Engineer: The site on our target, a zinc ribbon domain-containing protein from Lachnoclostridium edouardi, is a helical surface where greasy side chains lie among lysines and threonines. How does a binder cover the nonpolar parts without stranding the polar ones away from water?

The target is: MAENKTFQKLKMDLSKKVTEINMKTSSFLEITKIRTYIHTLEKEIQELKQQAGEKGYQNWIQKLDQPELEDLEGIYRKIQAREKRIQEQLQAIEQLELQESQVLGHKPKEQEVCFCPNCGAKYTGKVNYCTKCGSKI

The starting minibinder, 64 residues long, is: QQDDDEKEELMALARQLNENIYRRFYEAMRELGQDGNDDEIELMMEEFGEIVQEIIELVEEAAQ

In silico complex, binder last:
């Protein structure tokens, strides 16, 4: 009777630990996938900026009238869409971290929050360059 | 004996957990390694190591 009650408590404590480890793993891996997607978006933004710079220089060299400006506008819209997507993904990370801390009842694993020293853009994770201004972080 | 059966049940939980965690991290690391995500791979290795330590502690508790 007392021995049986003690085992049920031990089993409950260990099962709770198993559940906690599984939830930590799921949250961590999902956040990692989101960070990987953010890095892909950051790389695409840099490529788009490079394309815009090359196009702008060629337009300046050739002294072209307005027709090449519409191509630049398309590139700029693609950059803005990706910047918006990054912000949405960063918010998703914050929600996952909040959900984890509410369920587990303790602080989530630390995520280094960094800010661009030039423009103040916030990142939840390590980035090497700012997607807003291009400054090294 | 019931004490031995209970201990084996707890060890099975830990073993299942370890296998599940290892598979999930292995597949995630394989995907990241293909895309040059060195910083994320380092973070995953650190988190995996911490989780493995928690599993070891769980096994040690079950053995007592």
């Amino acid at each position: 009777m007392a021995e049986n009650k003690t085992f049920q408590k031990l089993k409950m404590d260990l099962s709770k630990k198993v559940t906690e480890i599984n939830m930590k793993t799921s949250s961590f891996l999902e956040i990692t996938k989101i960070r990987t997607y953010i890095h892909t978006l950051e790389k695409e933004i840099q490529e788009l900026k490079q394309q815009a710079g090359e196009k702008g220089y060629q337009n300046w060299i050739q002294k072209l009238d307005q027709p090449e400006l519409e191509d630049l506008e398309g590139i700029y819209r693609k950059i803005q869409a990706r910047e918006k997507r990054i912000q949405e993904q960063l918010q998703a990370i914050e929600q996952l971290e909040l959900q984890e801390s509410q369920v587990l009842g303790h602080k989530p694993k630390e995520q280094e929050v960094c800010f661009c020293p030039n423009c103040g853009a916030k990142y939840t994770g390590k980035v090497n360059y700012c997607t807003k201004c291009g400054s090294k972080i | 004996q019931q004490d031995d059966d209970e201990k084996e049940e707890l060890m099975a939980l830990a073993r299942q957990l370890n296998e599940n965690i290892y598979r999930r991290f292995y597949e995630a690391m394989r995907e990241l390694g293909q895309d040059g995500n060195d910083d994320e791979i380092e973070l995953m290795m650190e988190e995996f190591g911490e989780i493995v330590q928690e599993i070891i502690e769980l096994v040690e508790e079950a053995a007592q």

Analyst: It lays two helices along that surface. All structures and effects on binding here are computed rather than measured, and may be mistaken. Each design is compared with the reference, the best so far, initially this starting sequence.

Engineer: What happens with N37E, in the loop between the binder's helices?

Analyst: It is strongly disfavored by the calculation. Binder N37 only grazes target T36 and H39, yet with glutamate there is no reliable placement of the binder. Such light contacts don't explain that. Asparagine can adopt backbone shapes that glutamate finds costly, so the loop itself may suffer. N37 stays.

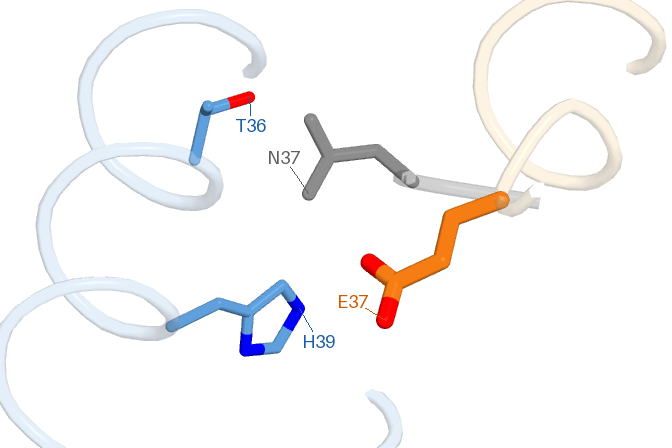
N37E near target T36 and H39, with the variant laid onto the earlier pose, the old side chain gray, the new one orange and target residues blue. The close-ups each come from a single predicted structure, whose polar contacts are dashed; some don't hold up in repeat predictions, and the text doesn't count them.

Engineer: And R24S in the first helix, with D39A and M44G in the second?

Analyst: That design is predicted to be very harmful. Binder R24 rests against target T25 and hydrogen-bonds to S26, binder M44 covers target F28 and T32, and binder D39 brushes target K126. After the swaps, no dependable complex emerges. Shorter side chains offer less surface, and glycine can loosen a helix, but the blame can't be divided.

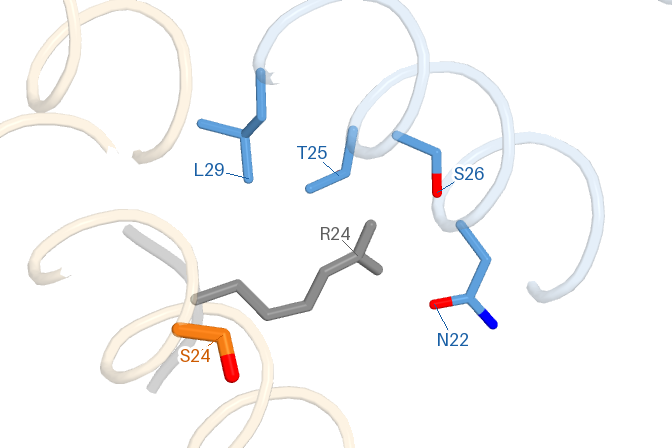
R24S, overlaid on the earlier pose, with target N22, T25, S26 and L29.

Engineer: What about D35M, at the end of the first helix?

Analyst: It is predicted to be deleterious. Binder D35 has no consistent partner, whereas methionine reaches target T36. That added contact doesn't explain the decline, and the reference is unchanged.

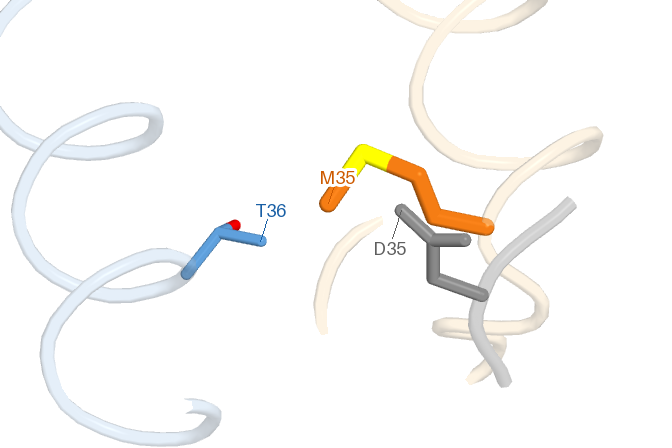
D35M beside target T36.

Engineer: How does E9Y fare, early in the same helix?

Analyst: The calculation strongly disfavors it. Binder E9 forms a salt bridge with target K11, which uncharged tyrosine cannot make, and the variant has no trustworthy pose. The starting interface may depend on that charge pair.

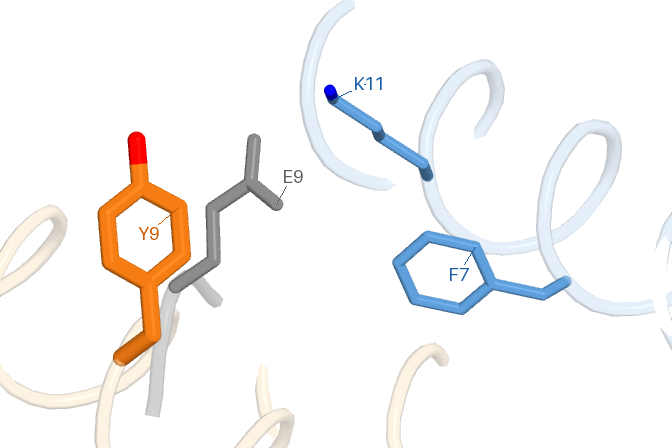
E9Y, superimposed on the earlier pose, with target F7 and K11.

Engineer: What does I51L do in the second helix?

Analyst: It is predicted to be highly deleterious. Binder I51 sits against target T25, and with leucine the binder's position becomes uncertain. The two side chains are the same size but branch at different carbons, so shape may matter here.

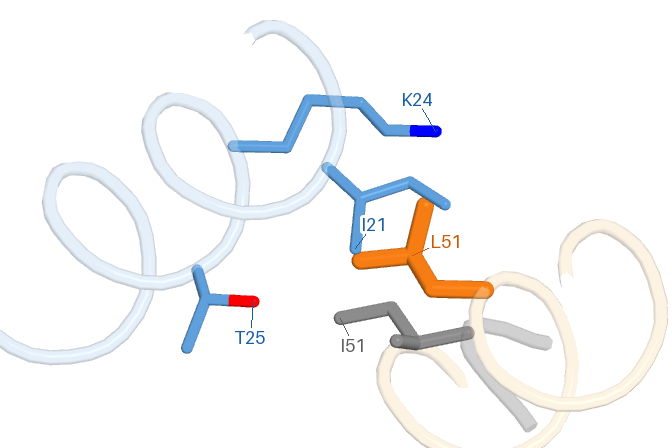
I51L, laid onto the earlier pose, with target I21, K24 and T25.

Engineer: Suppose E9W, R24G and M44V come together.

Analyst: The combination is predicted to be very harmful. It removes the salt bridge to target K11 and the side-chain hydrogen bond to target S26, and shortens the residue over target F28 and T32. No convincing pose remains to show new contacts, and no single swap can be blamed. The start is still the reference.

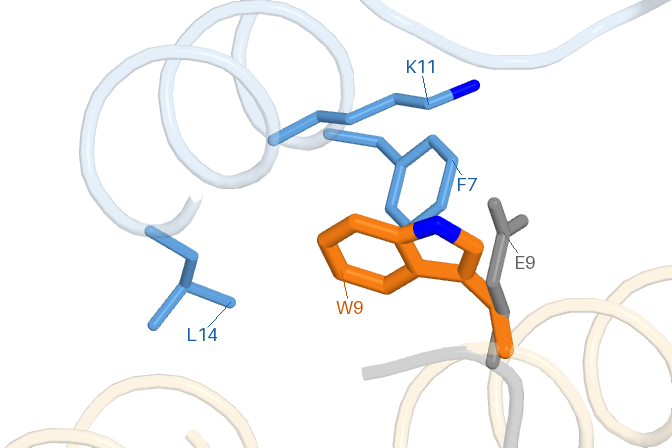
E9W with target F7, K11 and L14.

Engineer: And E61L, near the end of the second helix?

Analyst: This swap is predicted to be beneficial. Binder E61 only skims target L14, while leucine settles against target L10 and L14. A nonpolar side chain plausibly suits those leucines better than a carboxylate, which prefers water. Elsewhere, binder L32 gains contact with target T32, and binder M44 with target L29. E61L is carried forward in the new reference.

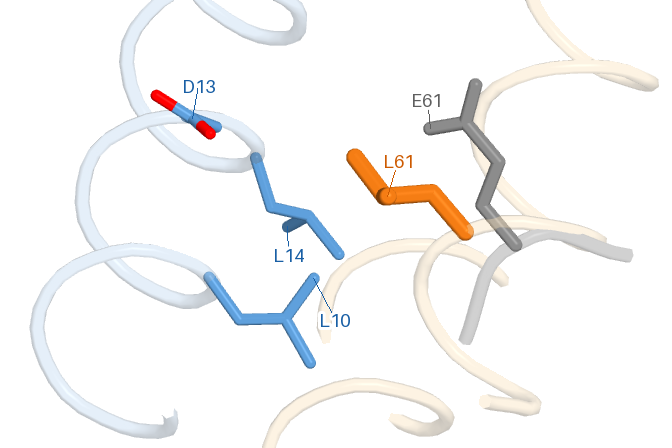
E61L with target L10, D13 and L14.

Engineer: From there, what about L17F in the first helix, N37E in the loop and L43Q in the second helix?

Analyst: They are heavily disfavored by the calculation. In the reference, binder L17 lies on target V18 and I21, binder N37 grazes target T36 and H39, and binder L43 brushes target F28. The variant can't be placed reliably. N37E is a suspect, given its earlier result alone, though this design doesn't isolate it.

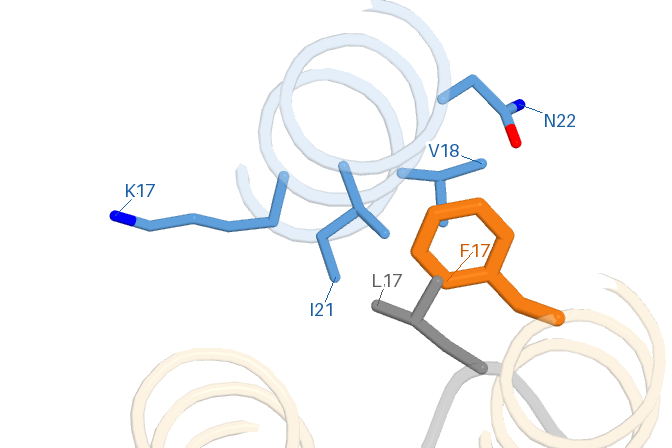
L17F with target K17, V18, I21 and N22.

Engineer: What of E6Y and L17V in the first helix, plus L43F?

Analyst: That set is predicted to be severely deleterious. Binder E6 lies against target F7 beforehand, and the other swaps alter the contact with target V18 and I21 and the light touch on target F28. Valine may fall short of leucine's reach, but without a credible pose the cause stays open.

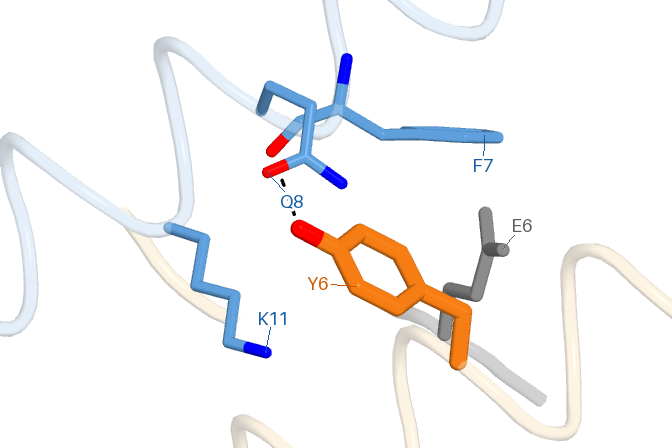
E6Y with target F7, Q8 and K11.

Engineer: And L43Q alone?

Analyst: It is predicted to be neutral. Leucine and glutamine both merely skirt target F28, so this position seems peripheral enough to accept a polar group. Binder L32 loses its contact with target T32 at no evident cost. The reference keeps L43.

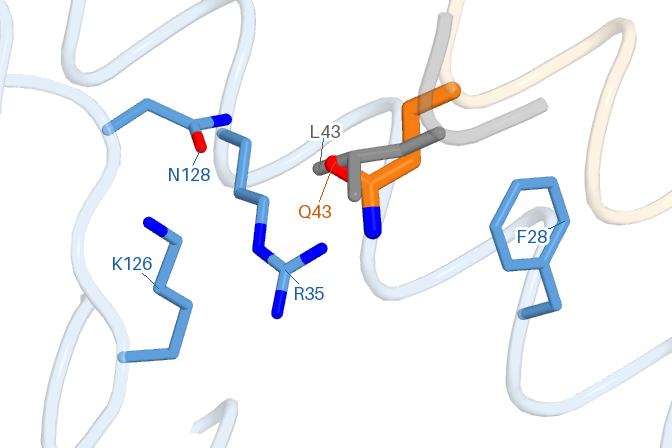
L43Q with target F28, R35, K126 and N128.

Engineer: How about Q2L at the binder's N-terminus, with E9Y and, in the second helix, E47K?

Analyst: Together they are favored by the calculation. Binder Q2 has no stable partner, but leucine meets target T6 and F7. Binder Y9 trades the salt bridge for packing against target F7 and K11, and binder K47 lies on target F28 as the glutamate does. Target N4 also gains hydrogen bonds from binder E6 and the backbone of binder Q1, with E6 nestling against it. All three swaps enter the reference.

Engineer: How does that square with E9Y alone?

Analyst: The surroundings differ. Perhaps binder L2 and L61 secure this end of the interface, making the salt bridge dispensable. We can't tell whether tyrosine contributes or is simply tolerated.

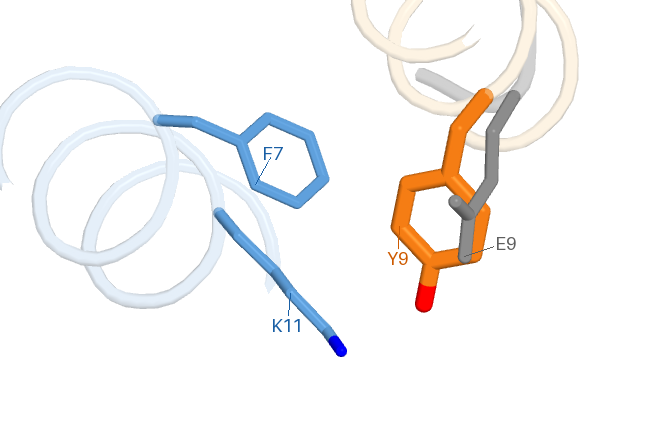
E9Y with target F7 and K11.

Engineer: What follows from L43M, K47I and I55F, all in the second helix?

Analyst: The design is predicted to be harmful. The binder shifts: its residue 47 moves from target F28 to K24, and its residue 55 from target I21 to L10 and L14, while its residue 43 still grazes target F28. Binder M29 picks up target F28 and L29, and binder L32 also reaches target L29. However, binder Y9 loses target K11, and binder L10 loses target K11 and L14. The bulky phenylalanine may displace the first helix, though it isn't tested alone.

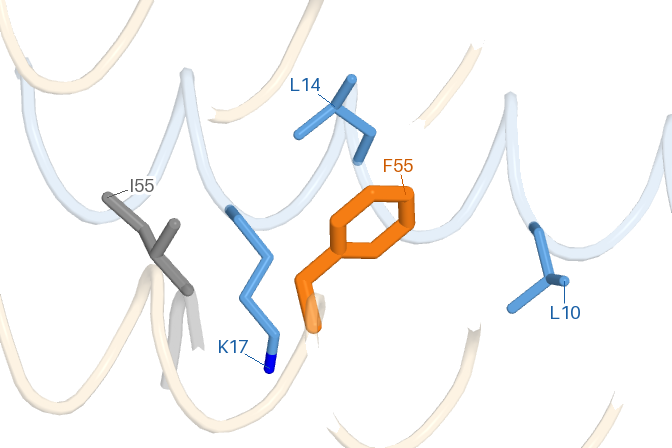
I55F with target L10, L14 and K17, the old binder laid onto the new pose.

Engineer: And L43Q, M44V and E60D along that helix?

Analyst: These are predicted to be harmless, with no gain to carry forward. Binder V44 keeps methionine's contact with target F28 but not with L29. Binder residue 43 stays marginal, and residue 60 has no lasting contact either way. Binder E40 gains target T36, while binder E6 lets go of target N4, suggesting that this hydrogen bond is optional.

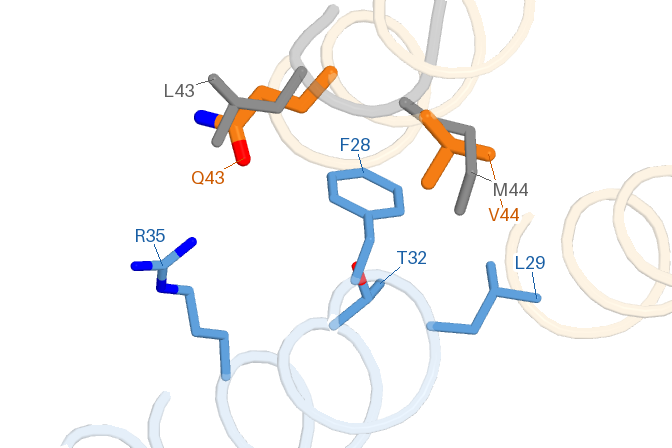
M44V and L43Q with target F28, L29, T32 and R35.

Engineer: What does I21V do, midway along the binder's first helix?

Analyst: The calculation neither favors nor disfavors it. One carbon shorter, valine retains only a light touch on target I21 and T25. Binder R24 gains packing against target S26 and L29, and binder I51 against target T25, which may compensate. Binder E40 loses its hydrogen bond to target H39. The reference stands.

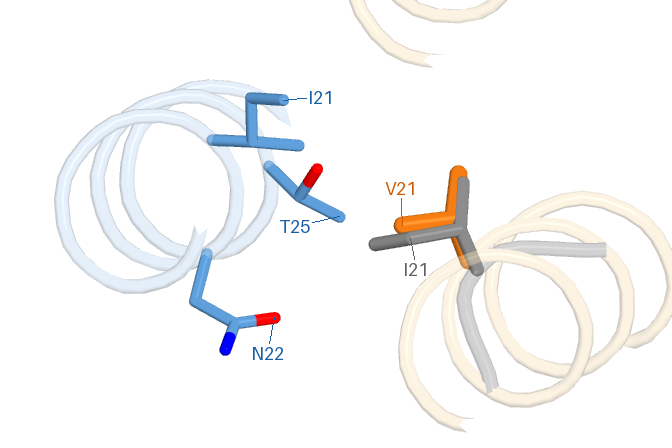
Binder I21V with target I21, N22 and T25.

Engineer: And A14L, L17F and Y26S in that same helix?

Analyst: The net effect is predicted to be neutral. Binder positions 14 and 26 make no persistent target contact before or after. Binder F17 keeps target V18 and I21 and adds N22. Binder I51 gains target I21 as binder I21 loses it, and binder L13 loses target L14 and V18. The gains and losses may cancel, and nothing is adopted.

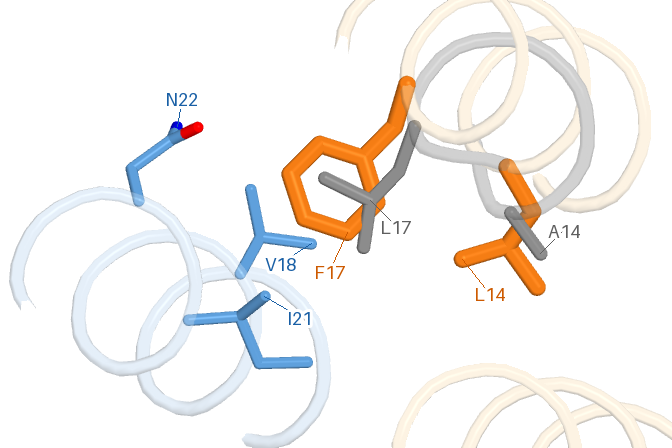
L17F and A14L with target V18, I21 and N22.

Engineer: What about L2E at the N-terminus, L10V in the first helix and I55M in the second?

Analyst: That design is disfavored by the calculation. Binder E2 gives up leucine's hold on target T6 and F7. Binder L10 spans target F7, L10, K11 and L14, whereas valine scarcely reaches the leucines. Binder Q1 and E6 also lose target N4, although binder M55 preserves the contact with target I21. Thinner coverage around target F7 is the likely cause, but the swaps aren't separated.

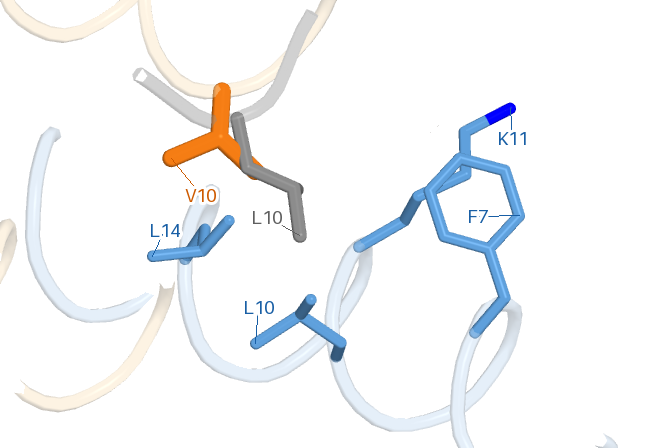
Binder L10V with target F7, L10, K11 and L14.

Engineer: How does L17F do by itself?

Analyst: It is predicted to be harmless. The ring adds target N22 to leucine's contacts with target V18 and I21. Binder E57 gains packing and a salt bridge with target K17, and binder L58 reaches target V18, but binder L13 loses target V18 and binder I55 loses target I21. The extra bulk seems to redistribute packing without improving it, so L17 stays.

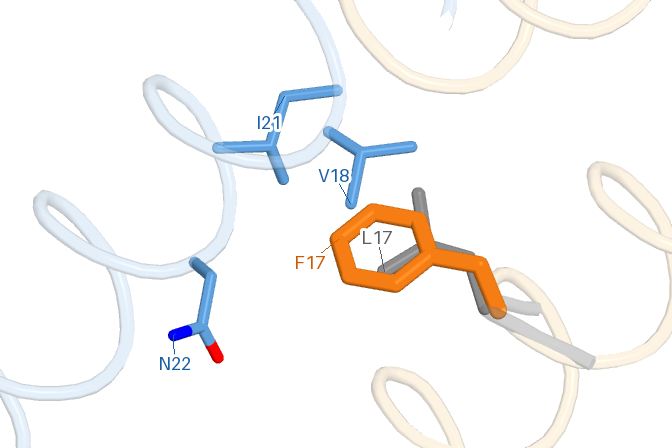
L17F with target V18, I21 and N22.

Engineer: And M44V by itself?

Analyst: That swap is predicted to be neutral, and the reference keeps methionine. Binder M44 covers target F28 and L29, and valine only F28. A smaller nonpolar side chain apparently suffices against that ring in this design.

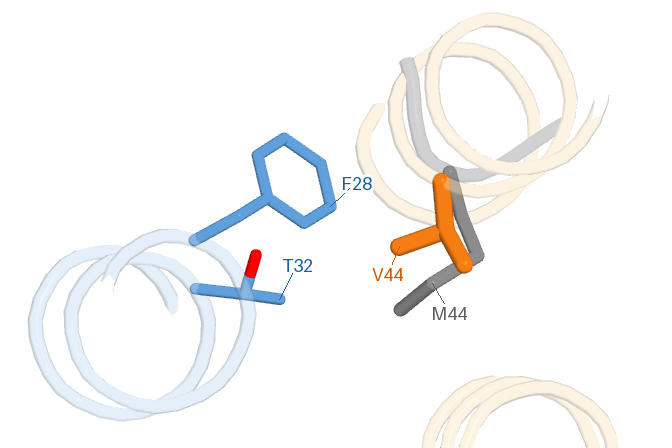
M44V with target F28 and T32, the old binder laid onto the new pose.

Engineer: Which design comes out best overall?

Analyst: The one carrying Q2L, E9Y, E47K and E61L. It is strongly favored by the calculation over the start, and its interface is predicted with confidence.

Its sequence is: QLDDDEKEYLMALARQLNENIYRRFYEAMRELGQDGNDDEIELMMEKFGEIVQEIIELVELAAQ

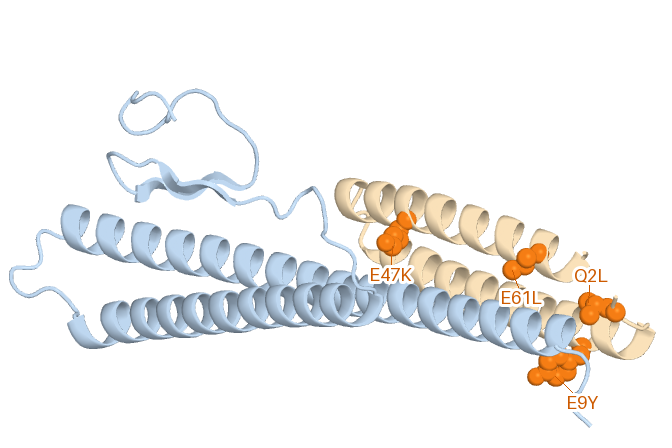
The whole final complex, with the target pale blue, the binder pale orange and side chains that differ from the start as orange spheres.

Engineer: So what does this target want from a binder?

Analyst: The predictions favor nonpolar coverage along the target's helical face, especially around its F7, L10 and L14. Leucine at binder position 61 has the clearest support, while binder L2, Y9 and K47 are supported as a group. Binder L10, L13, L17, I21, I55 and L58 carry the hydrophobic strip, and binder F25 and M44 cover target F28 and L29. Polar partners line the edges: binder R24 with target S26, binder E54 with target K24, and binder E40 with target R35 and H39. Many of these roles rest on modelled contacts alone.

On the binder, the predictions tolerate phenylalanine at 17, valine at 21 or 44, and glutamine at 43. They argue against glutamate at 37, methionine at 35, leucine at 51, and giving up the salt bridge at 9 without support nearby, all judged on the starting design. More tentatively, since the evidence comes from combined swaps, they favor keeping position 2 nonpolar, leaving 10 and 24 unshortened, and avoiding a bulky ring at 55.